# A minibinder against an Aha1-like domain

The target was Activator of Hsp90 ATPase homologue 1/2-like C-terminal domain-containing protein: MPVDLTGTCLTLDDGRPAVRFSRTYDHPVDRVWQFVTDPDELQQWFPFRAEMELRPGGTIRFSGDPNTPGFTGRMLAVDPPRHLSFEWGGDELRFDLEAVGAQRTRFTLTNVLAEPNTAARNGAGWEVCLTALDAKAHGEPFEGPLAGPSAPWKRFYDAYIDAGVPSGASIPGLD

The starting design was a 79-residue minibinder: MEDYEEVKEALDEVFRILLRLGRLSPYFVFRFKKLFQALQKAKDSGDEEAFEELAEEIRYLLELAREAQREREEEEEER

The two are predicted to dock like this:
């Protein structure tokens, strides 16, 4: 069954490729800031639990469960409660928050891509993550992005391919 | 489980190679965690058939990761 895509592929002003998502949540900006910076909140939707030293040049430490290795990156920019950016493997992630009302916040996730042909793969992954964040923000039941089979990712991925989003940077065996 | 620690180390190495190459994506992270979970479950339940299937998949992923690493190193030496 086809799925609706919420991400866009774009070229940033500096020429780097990116995928970008926006959501509007019925929460004040300080609450949404917690969703995207508090390690326990983040773990409910983000691929890792992440502990951040919230300053430029600080460390962000990604930890998994007991059987998954962790890794680190650097915080690039931090402007609470409106912006943070950090290293994500070879990519850059940006979280931008804009108060659009006292109880409403626009959250924008931008994945700046080291390789343009990772756009469809990464976009599909963020669709799964953001589905979890949407449920969390609305107080709805959800099982998190790690629950169940990988079929939701594959449907998003196929939809991005059908939409002509750059692809081909895959690892065989990942569907 | 014949060689759980060896297979787990192989999966750890796939992760480290992809991180070094800048190829870590949200999908691979989910797939990677699912593989760890399945490997642990096969070990805990004594499901030898599931374990061997996972081991073959993980070793293949390691071959692919190492080939990608070698290709990067060849490109860097040519510069």
């Amino acid at each position: 069954m086809p799925v609706d895509l919420t991400g866009t592929c774009l070229t940033l002003d500096d020429g780097r490729p990116a995928v970008r998502f926006s959501r509007t949540y019925d929460h004040p900006v300080d609450r949404v800031w917690q969703f995207v910076t508090d390690p326990d909140e983040l773990q409910q939707w983000f691929p890792f639990r992440a502990e951040m030293e919230l300053r430029p040049g600080g460390t962000i430490r990604f930890s998994g469960d007991p059987n998954t290795p962790g890794f680190t990156g650097r915080m690039l920019a931090v402007d609470p409660p409106r912006h943070l950016s950090f290293e994500w493997g070879g990519d850059e992630l940006r979280f931008d928050l804009e108060a659009v009302g006292a109880q409403r916040t626009r959250f924008t996730l931008t994945n700046v891509l080291a390789e343009p042909n990772t756009a469809a793969r990464n976009g599909a992954g963020w669709e799964v993550c953001l589905t979890a964040l949407d449920a969390k923000a609305h107080g709805e039941p959800f099982e998190g992005p790690l629950a169940g089979p990988s079929a939701p990712w594959k449907r998003f991925y196929d939809a991005y391919i059908d939409a002509g989003v750059p692809s081909g940077a895959s690892i065989p065996g990942l569907d | 489980m014949e060689d759980y620690e060896e297979v787990k180390e192989a999966l750890d190495e796939v992760f480290r190679i992809l991180l070094r190459l800048g190829r870590l994506s949200p999908y691979f992270v989910f797939r990677f965690k699912k593989l760890f979970q399945a490997l642990q479950k096969a070990k805990d339940s004594g499901d030898e058939e599931a374990f061997e299937e996972l081991a073959e998949e993980i070793r293949y992923l390691l071959e692919l990761a190492r080939e990608a690493q070698r290709e990067r190193e060849e490109e860097e030496e040519e510069r």

The target's site combined loops around Pro47, Pro69, Leu146 and Leu174 with strand residues Phe71 and Trp88 and helical residues including Arg121, Cys129 and Trp153. The three-helix binder met it mainly through helices 1 and 2 and their connecting loop. All structures and binding outcomes here were computed, not measured. Each variant carried one swap, made in the best design so far, called the working design.

## Helix 1 and the connecting loop

The first swap was phenylalanine 15 to leucine in helix 1, where the ring had rested on the target's Phe48, Pro69 and Phe71. The predicted consequence was weakened binding. Leucine kept only Pro69, suggesting that it was too small to span this hydrophobic patch.

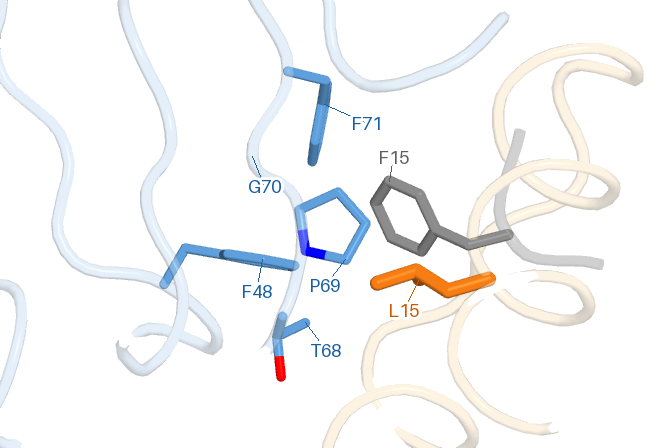
Phenylalanine 15 (gray) to leucine (orange), with target residues including Phe48, Pro69 and Phe71 in blue. The close-ups each come from a single predicted structure, whose polar contacts are dashed; the text counts only contacts that most of the models share.

Leucine 18 to alanine shortened a helix 1 side chain lying against the target's Ile171. This variant was expected to bind about as avidly as the working design, and was not kept. Alanine only grazed Ile171, though a new hydrogen bond from binder Arg23 to the backbone of target Ser170 may have compensated.

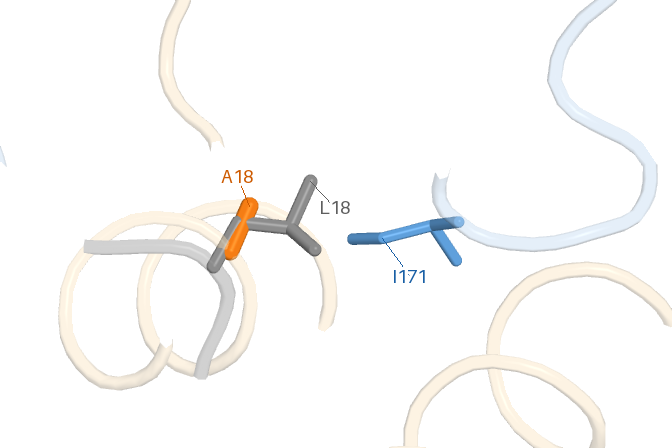
Leucine 18 to alanine, beside target Ile171.

In the loop, arginine 23 to threonine replaced the salt-bridge partner of the target's Glu115. When it was introduced, modelled binding was essentially unchanged, and arginine stayed. The backbone of Thr23 hydrogen-bonded to target Arg121, so the salt bridge appeared replaceable.

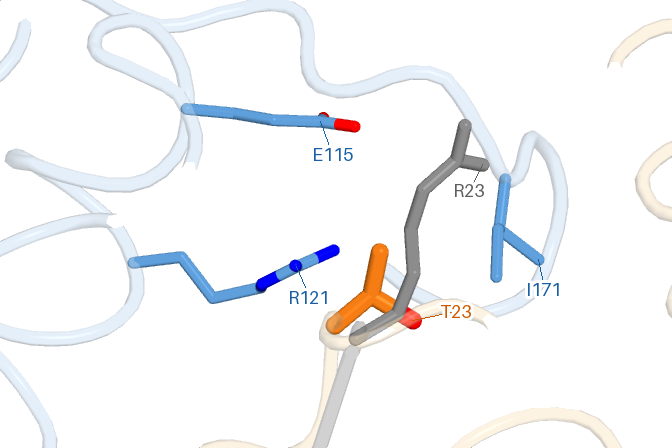
Arginine 23 to threonine, with target Glu115, Arg121 and Ile171.

## The flanking helices

Tyrosine 60 to glutamine altered a helix 3 residue with no consistent hold on the target. The model suggested that affinity stayed where it was, and the swap was dropped. Glutamine found no lasting partner either, which probably explained the indifference.

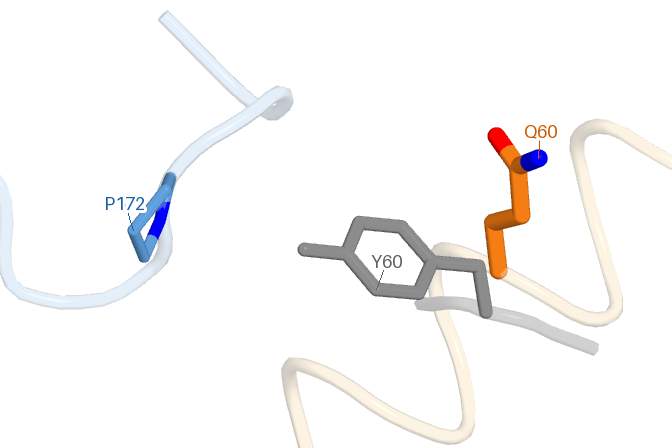
Tyrosine 60 to glutamine, near target Pro172.

Aspartate 12 to serine removed a helix 1 charge that just brushed the target's Pro69. With serine in place, computed binding stayed level, so aspartate remained. Serine made the same glancing contact, and the charge seemed to matter little.

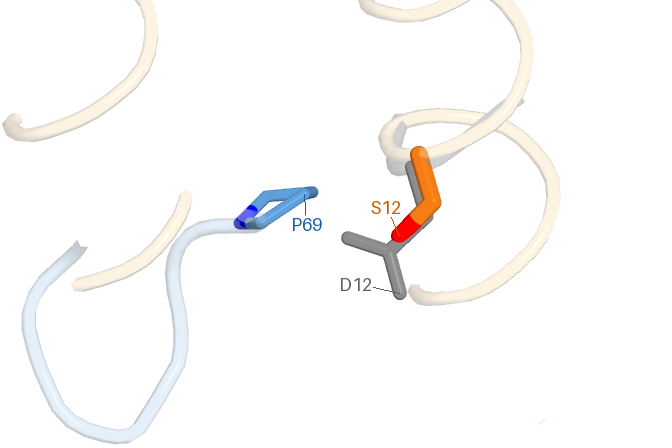
Aspartate 12 to serine, near target Pro69.

## Helices 2 and 3

Phenylalanine 30 to threonine replaced a helix 2 ring seated among the target's Pro47, Cys129, Pro145 and Leu146. For this variant, binding was predicted to deteriorate. Threonine reached only Leu146, and its short, polar side chain probably left the hydrophobic pocket underfilled.

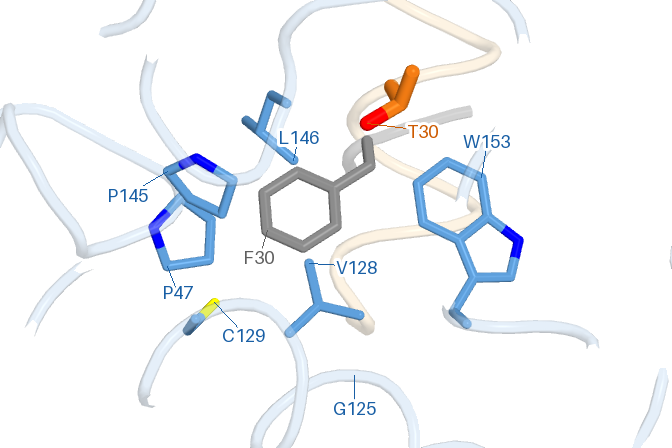
Phenylalanine 30 to threonine, with target Pro47, Cys129, Pro145 and Leu146.

Tyrosine 60 to arginine put a positive charge on helix 3, where tyrosine had no steady target partner. The computed result was preserved binding, and tyrosine was retained. Like glutamine, arginine formed no lasting contact, consistent with a peripheral position.

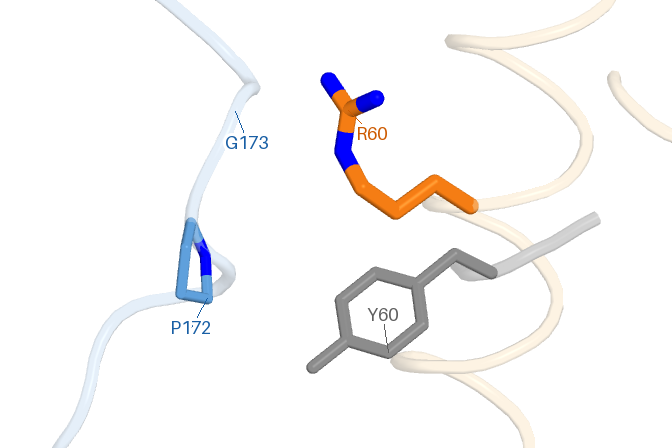
Tyrosine 60 to arginine, near target Pro172 and Gly173.

Lysine 33 to arginine changed a helix 2 residue that hydrogen-bonded to the target's Pro47 backbone and lay against its Thr68 and Leu146. The variant was expected to bind as avidly as the working design, and was set aside. Arginine kept those contacts, reached target Phe48 and Gly64, and formed a salt bridge with target Asp65. The cost of stripping water from the charges may have offset these gains.

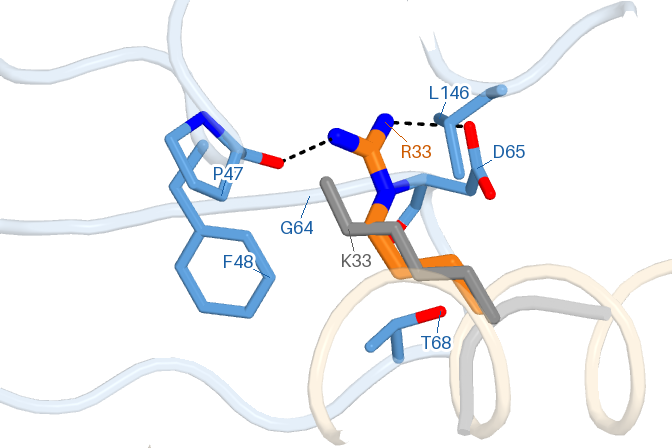
Lysine 33 to arginine, with target Pro47, Phe48, Asp65, Thr68 and Leu146.

Tyrosine 27 to histidine, early in helix 2, replaced a ring touching the target's Ser150 and Trp153. When histidine was introduced, predicted binding improved, and this variant became the working design. His27 kept Trp153 but lost Ser150, while binder Arg23 gained target Ile171. The smaller polar ring may have fitted more comfortably, but the contacts did not clearly explain the gain.

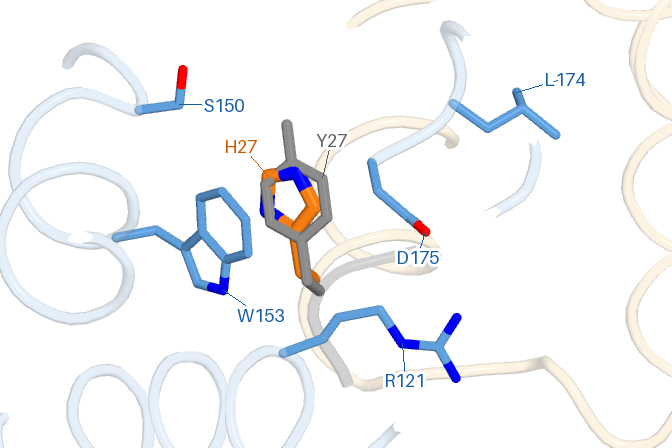
Tyrosine 27 to histidine, with target Arg121, Ser150, Trp153, Leu174 and Asp175.

Next along helix 2, phenylalanine 28 to arginine exchanged a ring resting on the target's Leu174. The model left affinity where it was, and phenylalanine stayed. Arginine touched the target's Ile171 and Leu174, hydrogen-bonded to its Ala169 backbone and formed a salt bridge with its Asp175. It also pressed against target Arg121, whose like charge may have cancelled the benefit.

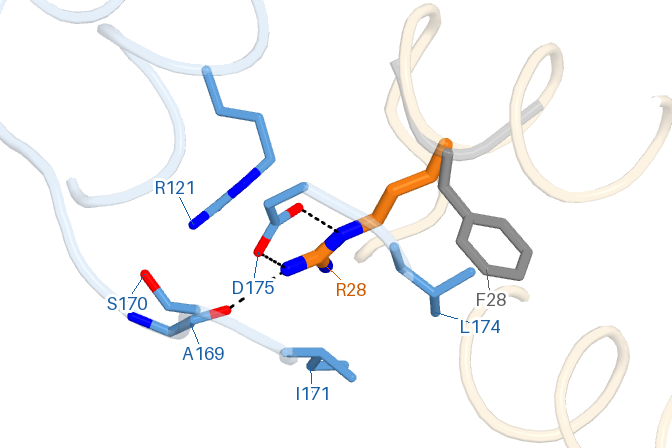
Phenylalanine 28 to arginine, with target Arg121, Ala169, Ile171, Leu174 and Asp175.

Proline 26 to glutamate changed the start of helix 2, which sat against the target's Pro47, Gly125 and Trp126. With glutamate in place, predicted binding fell sharply. The binder could not be placed reliably, so there were no new contacts to interpret. Plausibly, a compact, rigid residue suited this close approach better than a flexible, charged one.

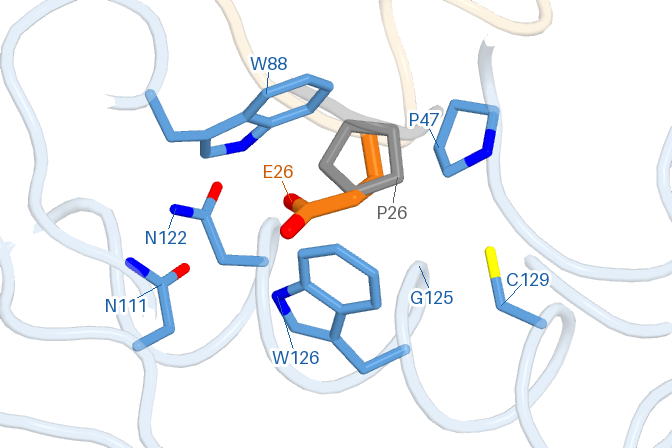
Proline 26 to glutamate, with target Pro47, Gly125 and Trp126.

Phenylalanine 30 to tyrosine added a hydroxyl to the ring held by the target's Pro47, Cys129, Pro145 and Leu146. Binding probably deteriorated, according to the model. Tyrosine lost Pro47 and Cys129, instead touching target Ser150 and hydrogen-bonding to the backbone of target Gly148. The hydroxyl's need for a polar partner may have drawn the ring out of its seat.

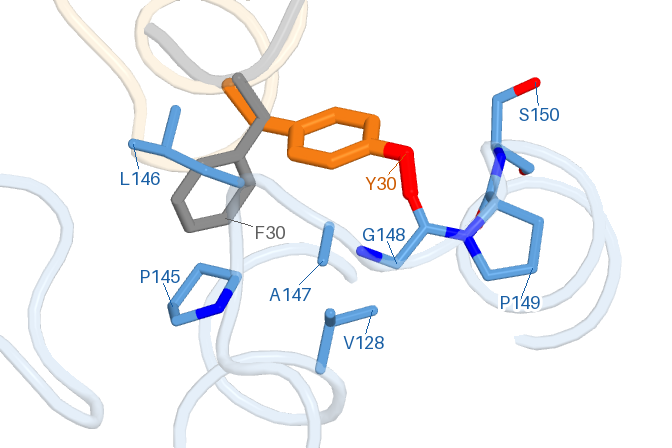
Phenylalanine 30 to tyrosine, with target Pro145, Leu146, Gly148 and Ser150.

## The target's Pro69 and Phe71 surface

Phenylalanine 15 to tyrosine modified the helix 1 ring, which now lay on the target's Phe48 and Pro69. The predicted consequence was weaker binding. Tyrosine touched target Thr68 and Pro69 and hydrogen-bonded to the latter's backbone. Like leucine, however, it lost Phe48, suggesting that this aromatic contact mattered.

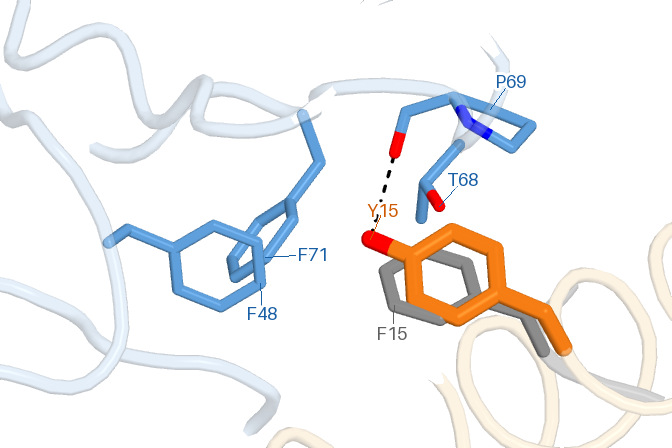
Phenylalanine 15 to tyrosine, with target Phe48, Thr68, Pro69 and Phe71.

Phenylalanine 32 to arginine replaced a helix 2 ring lying across the target's Thr68 and Pro69. The variant was expected to bind less avidly than the working design. Arginine hydrogen-bonded to the target's Thr68 and Asn67 backbone but left Pro69. Those bonds may not have repaid the cost of bringing a charge into the interface.

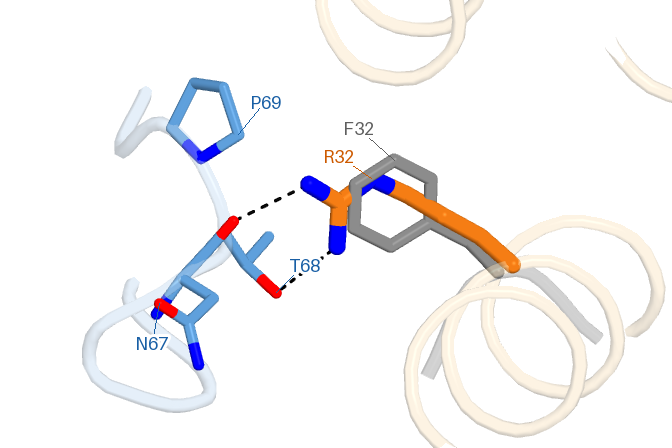
Phenylalanine 32 to arginine, with target Asn67, Thr68 and Pro69.

Leucine 24 to glutamate changed the loop residue that leaned on the target's Phe71. When it was introduced, modelled binding was greatly weakened. Glutamate left Phe71 for the target's Trp88 and Gly89, hydrogen-bonding to the backbone at Gly89 and Gly90. Losing hydrophobic contact while partly burying a carboxylate was the likely cost.

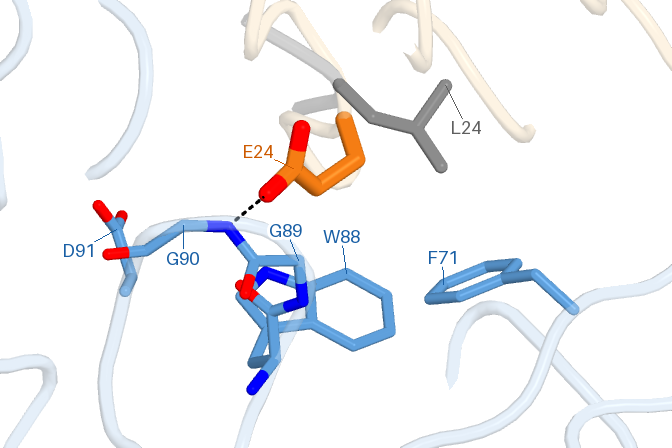
Leucine 24 to glutamate, with target Phe71, Trp88, Gly89, Gly90 and Asp91.

## The target's Cys129 pocket and C-terminal loop

Phenylalanine 30 to leucine put an aliphatic side chain where the ring had met the target's Pro47, Cys129, Pro145 and Leu146. The model suggested lower affinity than before. Leucine kept all but Cys129, which threonine and tyrosine had also lost. The pocket appeared to need phenylalanine's reach and shape as well as its hydrophobicity.

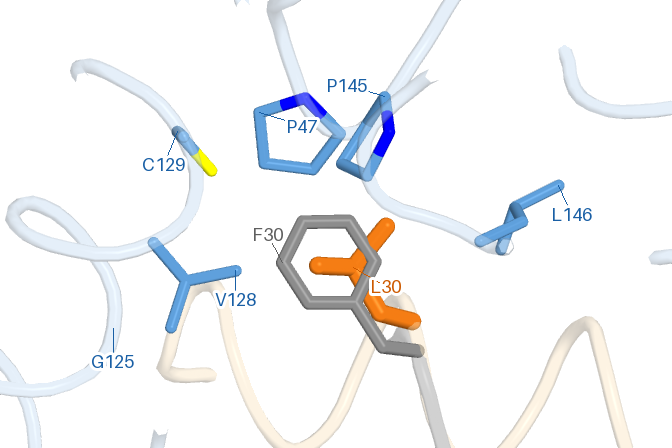
Phenylalanine 30 to leucine, with target Pro47, Cys129, Pro145 and Leu146.

Arginine 31 to histidine altered a helix 2 residue that hydrogen-bonded to the target's Gly173 backbone and lay along its Leu174. With histidine in place, computed binding fell. Histidine lost the hydrogen bond and scarcely met Leu174, probably because it was too short.

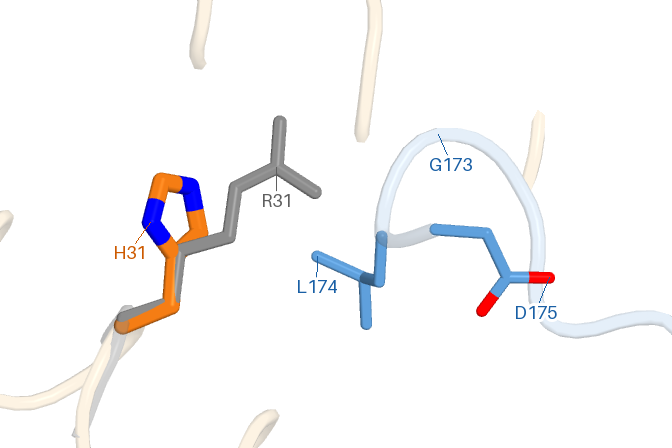
Arginine 31 to histidine, with target Gly173, Leu174 and Asp175.

Leucine 64 to alanine shortened a helix 3 side chain touching the target's Pro172 and Gly173. For this variant, binding was predicted to improve, and the swap was kept. Alanine retained only Pro172, but the binder's loop gained hydrogen bonds from its Leu24 backbone to target Trp88 and from its Ser25 to target Arg121. Less bulk may have let the binder settle differently, even though its Phe32 lost target Thr68 and Pro69.

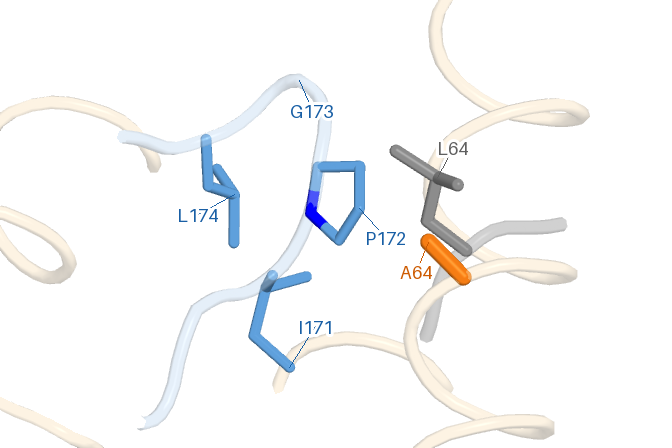
Leucine 64 to alanine, with target Ile171, Pro172, Gly173 and Leu174.

## The whole interface

The best design combined tyrosine 27 to histidine with leucine 64 to alanine. Its interface was modelled with confidence, and it was predicted to bind far better than the start. In this complex, binder His27 also hydrogen-bonded to the backbone of target Leu174 and Asp175, a possible clue to its advantage.

Final sequence: MEDYEEVKEALDEVFRILLRLGRLSPHFVFRFKKLFQALQKAKDSGDEEAFEELAEEIRYLLEAAREAQREREEEEEER

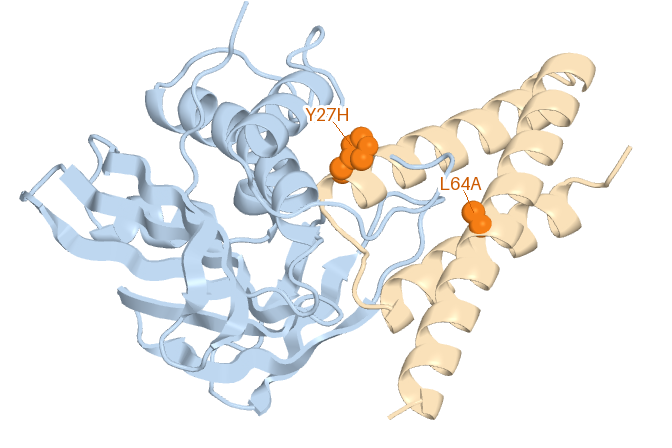
The final complex, with the target pale blue, the binder pale orange and the changed side chains, His27 and Ala64, as orange spheres.

The predictions favored a binder anchored by closely fitted nonpolar side chains: Phe15 on the target's Phe48 and Pro69, Leu24 on its Phe71, Pro26 against its Gly125 and Trp126, and Phe30 in its Cys129 pocket. Around these, they favored histidine at binder position 27, a long hydrogen-bond donor such as arginine at 31, and a small residue at 64. Binder positions 12, 18, 23, 28, 33 and 60 tolerated the swaps tried, without benefit.

The predictions argued most strongly against glutamate at binder positions 24 and 26. They also disfavored arginine at 32, and either shrinking the rings at 15 and 30 or giving them a hydroxyl. New hydrogen bonds did not make up for disturbed packing at those anchors, and added salt bridges at 28 and 33 brought no predicted gain.